# Shaping a minibinder for 3-mercaptopyruvate sulfurtransferase

The target is 3-mercaptopyruvate sulfurtransferase from Actinomycetes.

Target sequence: MQQNGVARVSRGPVLLDARAGERFRGEVEPVDPRAGHIPGATSAPTADNLDGRGRFLDPETLRARFARLGAVPDSRVVVYCGSGVTAAHEVAALASIGVEAALYAGSWSQWSADPGRAVATGA

Starting binder, the first template: MTPLDAFKEYLRMAIGDGLTDEQKEFIFQVLLDASPDLERAKDRSPEEFFEELKRFVREQAERDPEYAEIRELDEANIDEMIERLRAQ

Predicted starting complex, target first:
């Protein structure tokens, strides 16, 4: 059992940012007050779960993609995004490979509006 | 057929096979939680529900440029589902 004074978030939630990668990196922000992402989040754009016809990538490809991001069936996964439909898309992709995700309902809009909260940029 | 039953078929069309009923129901609830109009439509005809879903995705695309890029794909699947429902 961990006995250091540091919270053991290495086994805590995997935080996925389902928005477009350019918003995650802080290159474009057409909507919210600050560009970037929640510190500690991993970029997992909803559009990258789809092929060019709007179908999900095959399960093996999705599983490998999310495994690289730390999201496997035993993970606690939290998703945030820009909209309810984008949230539904990301939740569905994760569910298709056996990962149940929770949503951060405030999303980037709530986080970025609070000047006391840190913002990260880049990959 | 209920709106939920039709929504499960919509997910099969859009995503493929591989989701359990419980997962499909959870996704349905995510949308209901995001839209009071969808919540109200969940107990109406499947066609009425999907017409409301179409309005919802259009509204989301107006407010979220990220979603606007993929809205047409969702809308095409919704239109296909509406056509199937009207043919019954």
């Amino acid at each position: 059992m961990q006995q250091n004074g540091v919270a053991r978030v290495s086994r805590g939630p995997v935080l996925l940012d389902a928005r477009a990668g350019e918003r995650f990196r802080g290159e474009v922000e057409p909507v919210d007050p600050r560009a970037g992402h929640i510190p500690g989040a991993t970029s997992a754009p909803t559009a990258d779960n789809l092929d060019g016809r709007g179908r999900f990538l095959d399960p093996e490809t999705l599983r490998a993609r999310f495994a690289r991001l730390g999201a496997v069936p035993d993970s606690r996964v939290v998703v945030y995004c820009g909209s309810g439909v984008t949230a539904a898309h990301e939740v569905a992709a994760l569910a298709s490979i056996g990962v149940e995700a929770a949503l951060y309902a405030g999303s980037w809009s709530q986080w970025s509006a609070d000047p006391g909260r840190a913002v990260a940029t880049g990959a | 057929m209920t709106p939920l039953d039709a929504f499960k078929e919509y997910l099969r069309m859009a995503i493929g096979d591989g989701l359990t009923d419980e997962q499909k129901e959870f996704i349905f609830q995510v949308l209901l939680d995001a839209s009071p109009d969808l919540e109200r439509a969940k107990d109406r005809s499947p066609e009425e529900f999907f017409e409301e879903l179409k309005r919802f995705v259009r509204e989301q695309a107006e407010r979220d440029p990220e979603y606007a890029e993929i809205r047409e794909l969702d809308e095409a699947n919704i239109d296909e589902m509406i056509e199937r429902l009207r043919a019954q």

Every structure and every effect on binding described here is predicted by computation rather than measured.

## Helices 2 and 4 and their neighbors

What does F56V do in the binder's helix 4? Predicted affinity stays about level, and the template is kept. The binder's Phe56 rests against target Val85, which the shorter valine only grazes, so a large ring seems dispensable here.

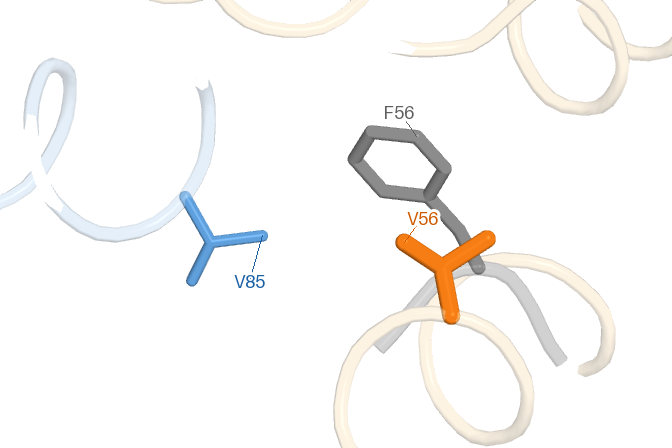
F56V beside target Val85, with the old side chain in gray, the new one in orange and the target in blue. The close-ups each come from a single predicted structure, whose polar contacts are dashed; a bond that most other predictions lack is treated as absent in the text.

How do L19D, L31S and A34L fare together? The variant ranks lower and is set aside. In the template, binder Leu19 lies against target Ala95 and Ser96, Leu31 against target Ala88, and Ala34 against target Gly84. The variant cannot be placed reliably on the target. Polar replacements for the leucines may spoil the packing, or a larger residue 34 may crowd it.

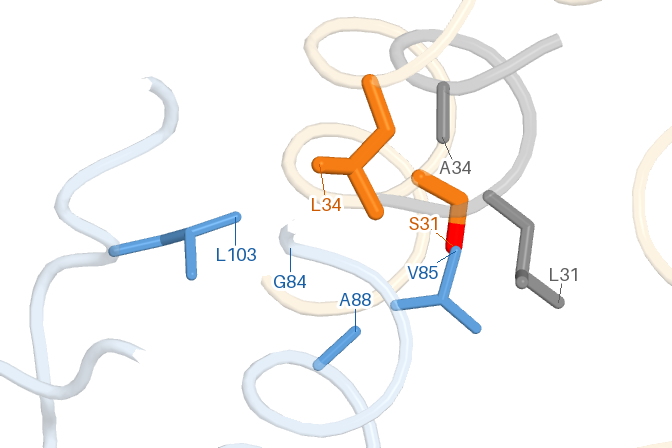
A34L and L31S near target Gly84, Val85 and Ala88.

What follows from I27F, D64S and E66W? Predicted affinity falls, and the template stands. Binder Ile27 normally meets target Ala92, Asp64 hydrogen-bonds to target Ser83, and Glu66 forms a salt bridge with target Arg23 and a hydrogen bond to the Ala20 backbone. The new contacts are uncertain, leaving both added bulk and lost negative charge as possible causes.

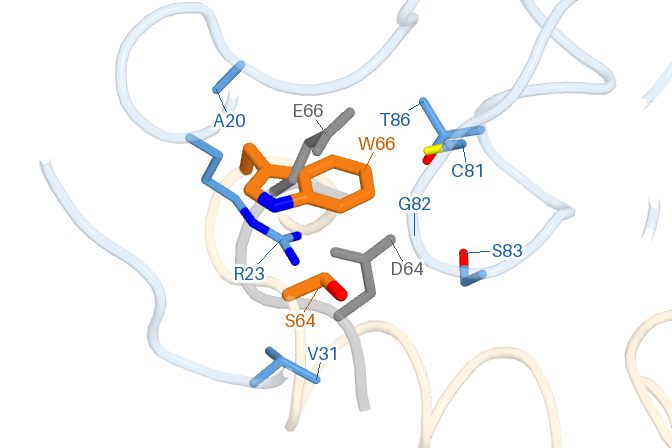
E66W and D64S near target Ala20, Arg23 and Ser83.

And if D64S comes with L19Y and I27V? This step is computed to be unfavorable and is dropped. It alters the binder residues facing target Ser83, Ala92, Ala95 and Ser96 all at once. No dependable arrangement emerges to show which change matters.

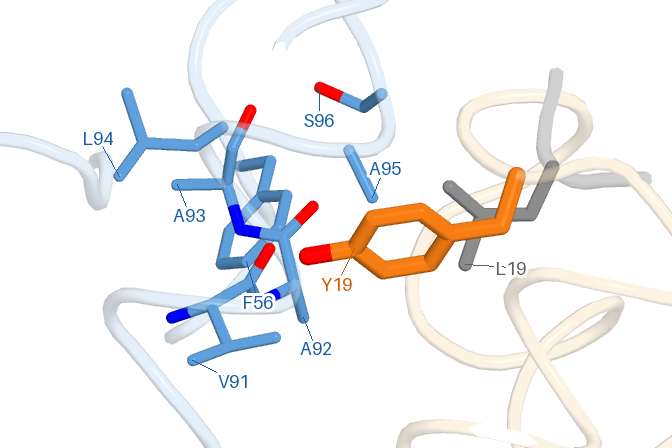
L19Y, overlaid on the template's pose, near target Ala95 and Ser96.

## Contacts around target Ala95, Phe56 and Arg23

What is the effect of Q23R in helix 2? The design ranks about the same, so the binder keeps Gln23. Glutamine touches target Ala95 and hydrogen-bonds to its backbone, while the longer arginine does likewise with Gly98 too. Bonds that merely replace those to water often gain little, which may apply here.

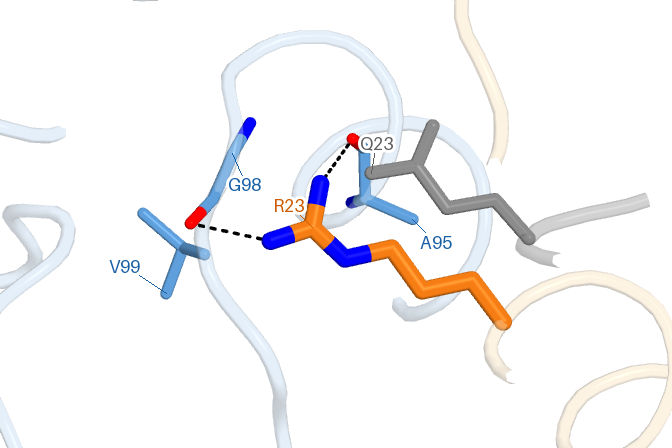
Q23R beside target Ala95 and Gly98.

Where do G18L, I27W and E66L leave the design? It is inferior by the score, and none is retained. Binder Gly18 has no stable target partner, tryptophan adds much bulk opposite target Ala92, and leucine cannot form the salt bridge to target Arg23. With the variant's placement unresolved, these last two effects are only plausible explanations.

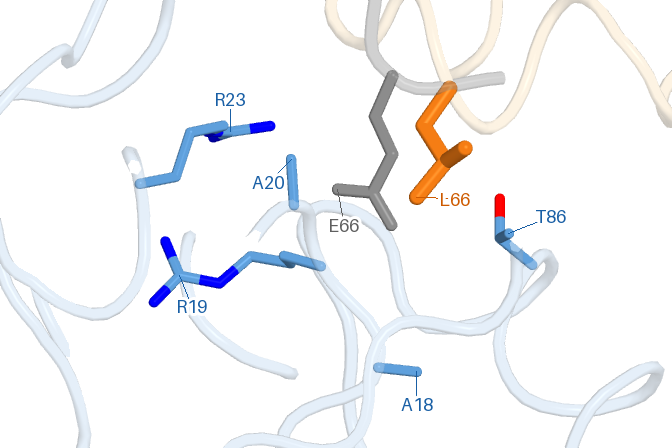
E66L near target Arg19, Ala20 and Arg23.

How does helix 1 respond to I15R? Predicted affinity hardly moves, and Ile15 stays. Both side chains lean on the target's Phe56, suggesting that arginine's long hydrocarbon stem can stand in for isoleucine.

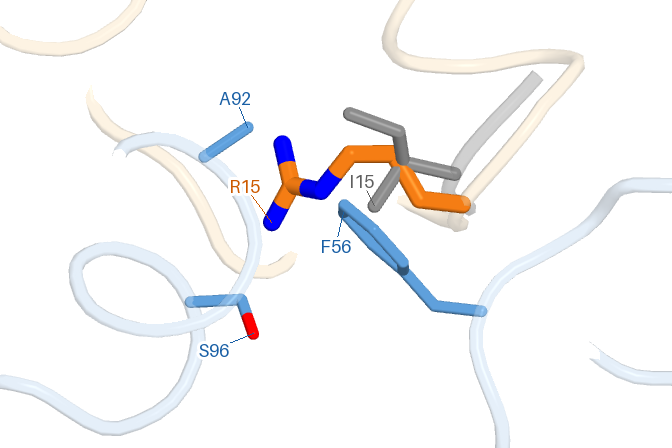
I15R beside target Phe56, Ala92 and Ser96.

What comes of V57L, D64H and E66L? The modelled interface deteriorates, so the template is unchanged. Binder Val57 makes no lasting target contact at this stage, whereas Asp64 and Glu66 engage target Ser83 and Arg23. Removing both acids is a reasonable suspect, although no trustworthy geometry supports it.

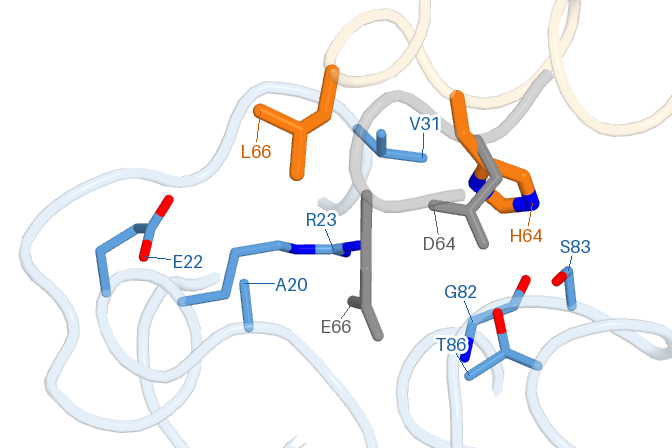
E66L and D64H, overlaid on the template's pose, near target Arg23 and Ser83.

What about I15F, Y67F and A87R? The combination ranks lower and is discarded. Binder Ile15 sits against target Phe56 and Tyr67 against target Val85, while binder Ala87 has no regular partner. How the variant docks is unclear, and the old contacts do not explain the loss.

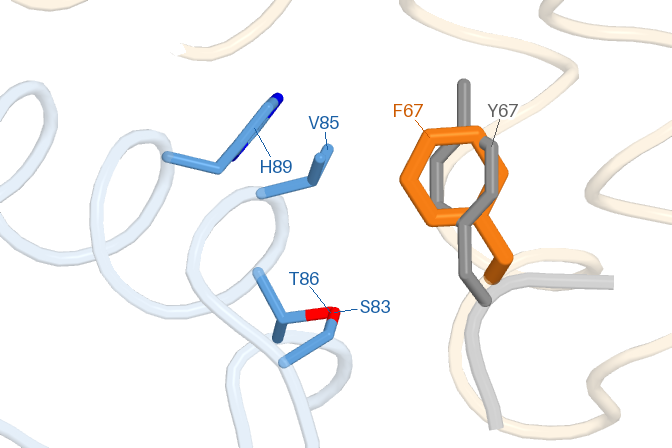
Y67F near target Ser83, Val85 and His89.

## The nonpolar faces of helices 1 and 2

What happens with V30I? Predicted affinity rises, and this variant becomes the template. Binder Val30 touches target Ala88, and isoleucine keeps that contact while reaching target Val91 and Leu103. Its extra carbon probably fills space in this hydrophobic patch, shielding more of it from water.

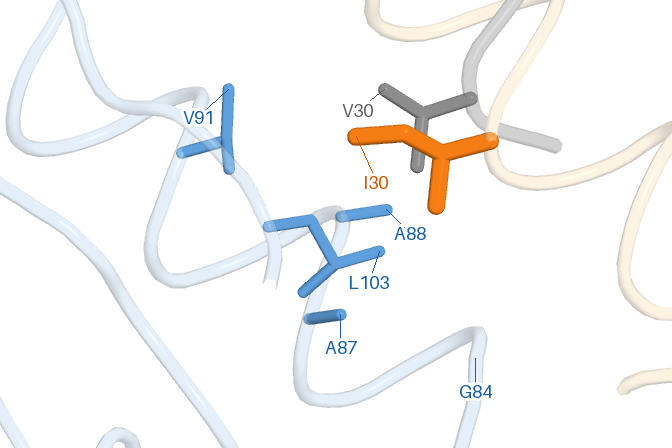
V30I among target Ala88, Val91 and Leu103.

One helical turn away, what does I27Y do? The design ranks far lower, so Ile27 remains. Isoleucine fits against target Ala92, but the tyrosine variant finds no well-defined position. Alanine's small side chain lets helices approach closely, and a bulky ring with a polar tip may prevent that approach.

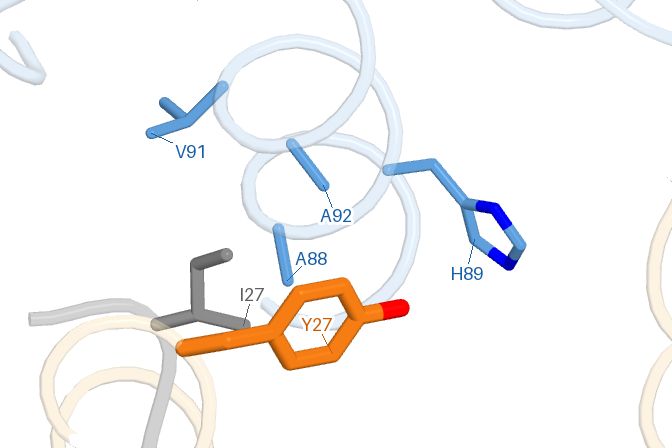
I27Y near target Ala88, His89 and Ala92.

How does A14L play out in helix 1? The modelled interface improves greatly, and Leu14 joins the template. Binder Ala14 has no consistent target contact, whereas leucine nestles against target Phe56 and their backbones form a hydrogen bond. Covering the aromatic ring may hold the main chains in register. Elsewhere, binder Ile15 now meets target Ser96, Pro65 meets target Pro30, and Asp64 forms a salt bridge with target Arg23, suggesting that the binder settles a little differently.

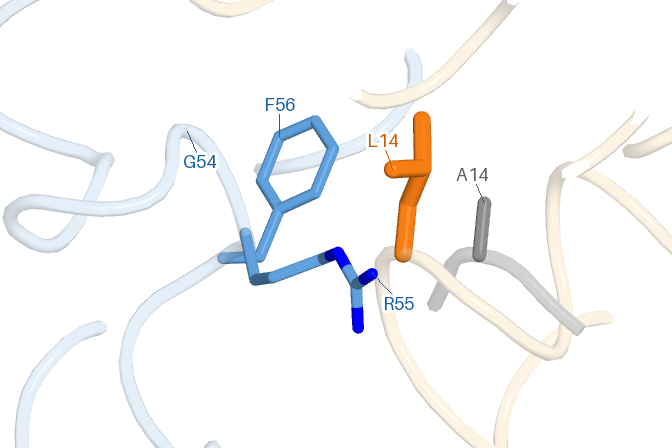
A14L beside target Gly54, Arg55 and Phe56.

## Contacts around target Val85, Arg55 and His89

What does Q60E change in helix 4? It is computed to be about neutral and is not adopted at this step. Glutamate preserves glutamine's contact with target Val85 and adds a hydrogen bond to target Ser83. The cost of stripping water from a charge may offset that bond.

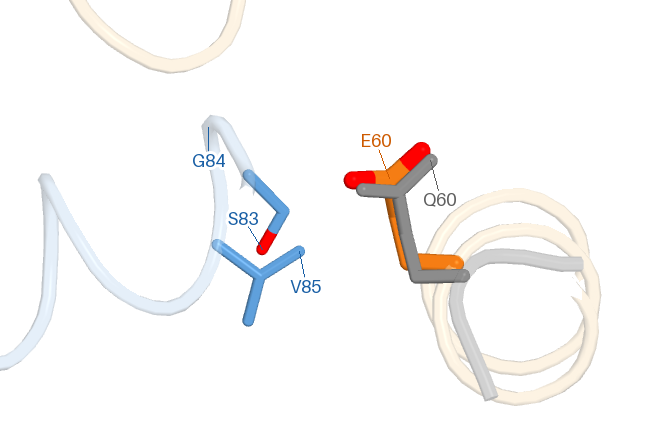
Q60E beside target Ser83 and Val85.

What if Q60E is combined with E66D and Y67V? The result is superior by the score, and all three enter the template. Binder Glu60 again bonds to target Ser83, and Val67 takes over tyrosine's contact with target Val85. Asp66 keeps the salt bridge to target Arg23, and it also touches target Arg19 and bonds to the Ala20 backbone, which Glu66 no longer does in the preceding template. Binder Arg63 gains a hydrogen bond to the backbone of target Gly82.

The shorter side chains may let helix 5 sit more snugly. Since Q60E alone is neutral, the gain appears to need at least one of the others, but neither is tested separately.

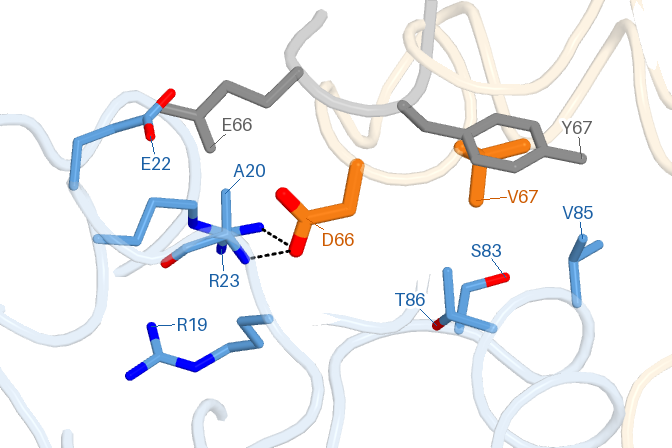
E66D and Y67V near target Arg19, Ala20, Arg23 and Val85.

How does M13D compare? Its rank is essentially unchanged, and Met13 is retained. Methionine lies along target Arg55, while aspartate only brushes it. Placing opposite charges near each other does not ensure a salt bridge.

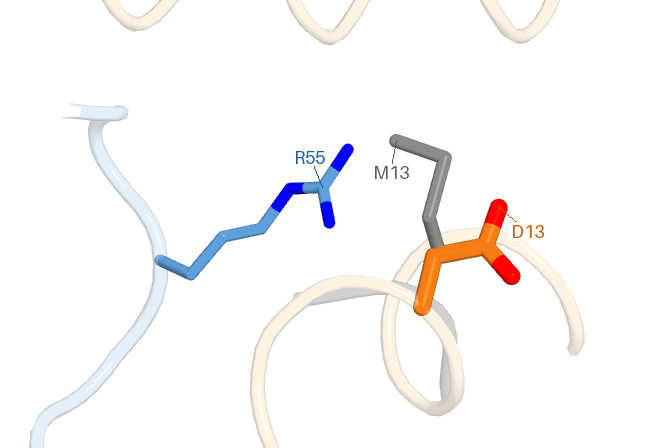
M13D beside target Arg55.

What results from D74E in helix 5? Predicted affinity holds steady, leaving Asp74 in place. Either acid hydrogen-bonds to target His89, although glutamate loses aspartate's close packing there. The position seems to accept both lengths.

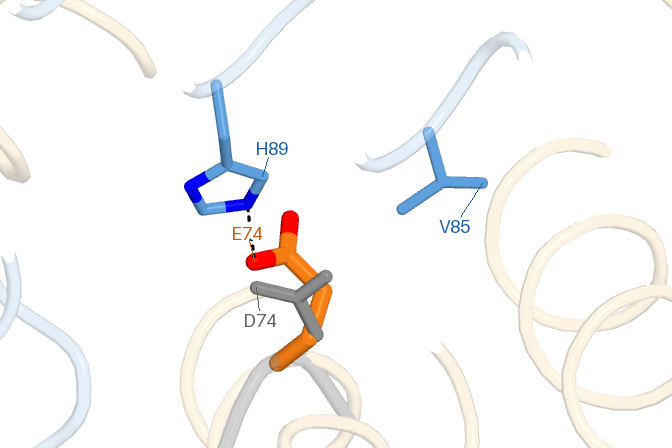
D74E near target Val85 and His89.

Back at binder position 56, what does F56Y do? The variant is comparable by the score and is not carried forward. Tyrosine maintains the contact with target Val85 and adds a hydrogen bond to the backbone of target Gly84, while binder Val57 loses touch with Val85. With valine also tolerated earlier, this position appears permissive.

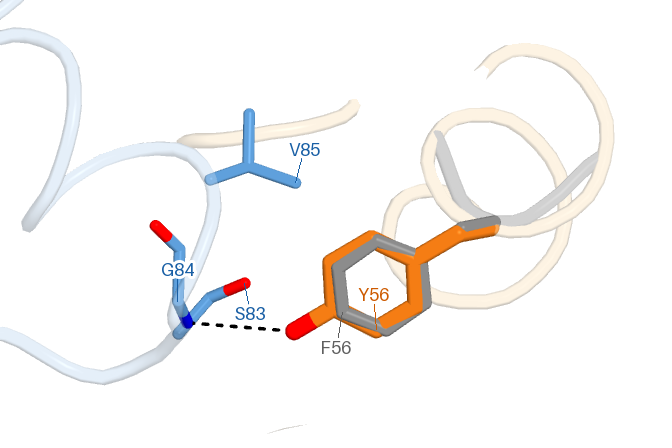
F56Y beside target Gly84 and Val85.

Where does D74L rank? It comes out about even with the template, which stays. Leucine rests against target His89 without aspartate's hydrogen bond, and binder Ile70 trades its contact with His89 for one with target Leu50. The hydrogen bond therefore seems optional.

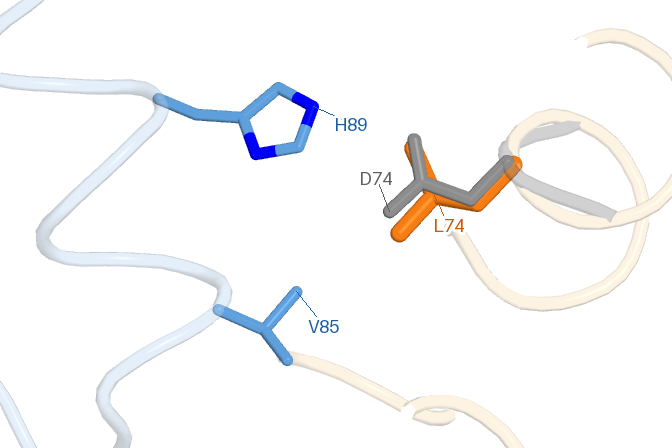
D74L near target Val85 and His89.

What do M13F, D37E and F56Y do together? They leave predicted affinity much as it is, and none is adopted. Binder Phe13 replaces methionine against target Arg55, Tyr56 again bonds to the backbone of target Gly84, and neither acid at position 37 regularly touches the target.

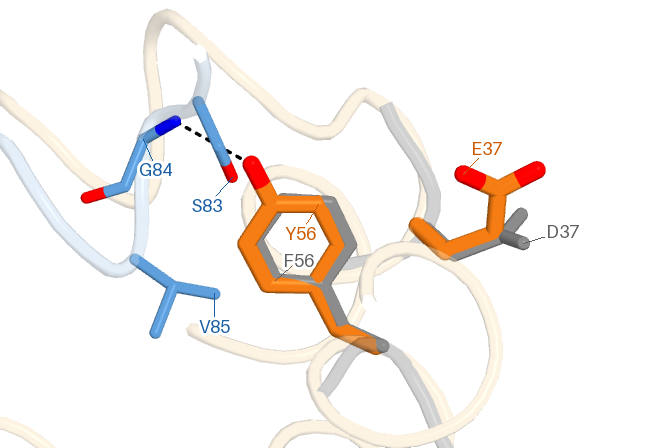
F56Y and D37E, with target Ser83, Gly84 and Val85.

## The whole interface

The best design carries A14L, V30I, Q60E, E66D and Y67V. It ranks far higher than the start, and its interface is predicted with confidence.

Final sequence: MTPLDAFKEYLRMLIGDGLTDEQKEFIFQILLDASPDLERAKDRSPEEFFEELKRFVREEAERDPDVAEIRELDEANIDEMIERLRAQ

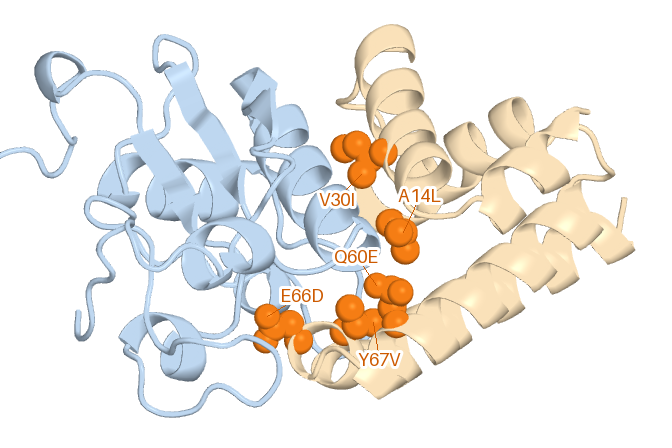
The final complex, with the target in pale blue, the binder in pale orange and side chains that differ from the start as orange spheres.

The predictions favor aliphatic side chains sized to the target's nonpolar surface: binder Leu14 on target Phe56, Ile27 on target Ala88 and Ala92, and Ile30 reaching target Val91 and Leu103. Nearby, they favor binder Glu60, Asp66 and Val67 as a set, offering acids to target Ser83 and Arg23 and a compact hydrophobic group to target Val85. Binder Asp64 also pairs with target Arg23.

Binder positions 13, 15, 23, 56 and 74 tolerate the single mutations tried, and an extra hydrogen bond does not by itself ensure higher predicted affinity. The clearest thing to avoid is tyrosine at binder position 27, and probably other large rings there. The predictions also lean against removing the acids at 64 and 66 or making Leu19 and Leu31 polar, though that evidence comes only from combined mutations.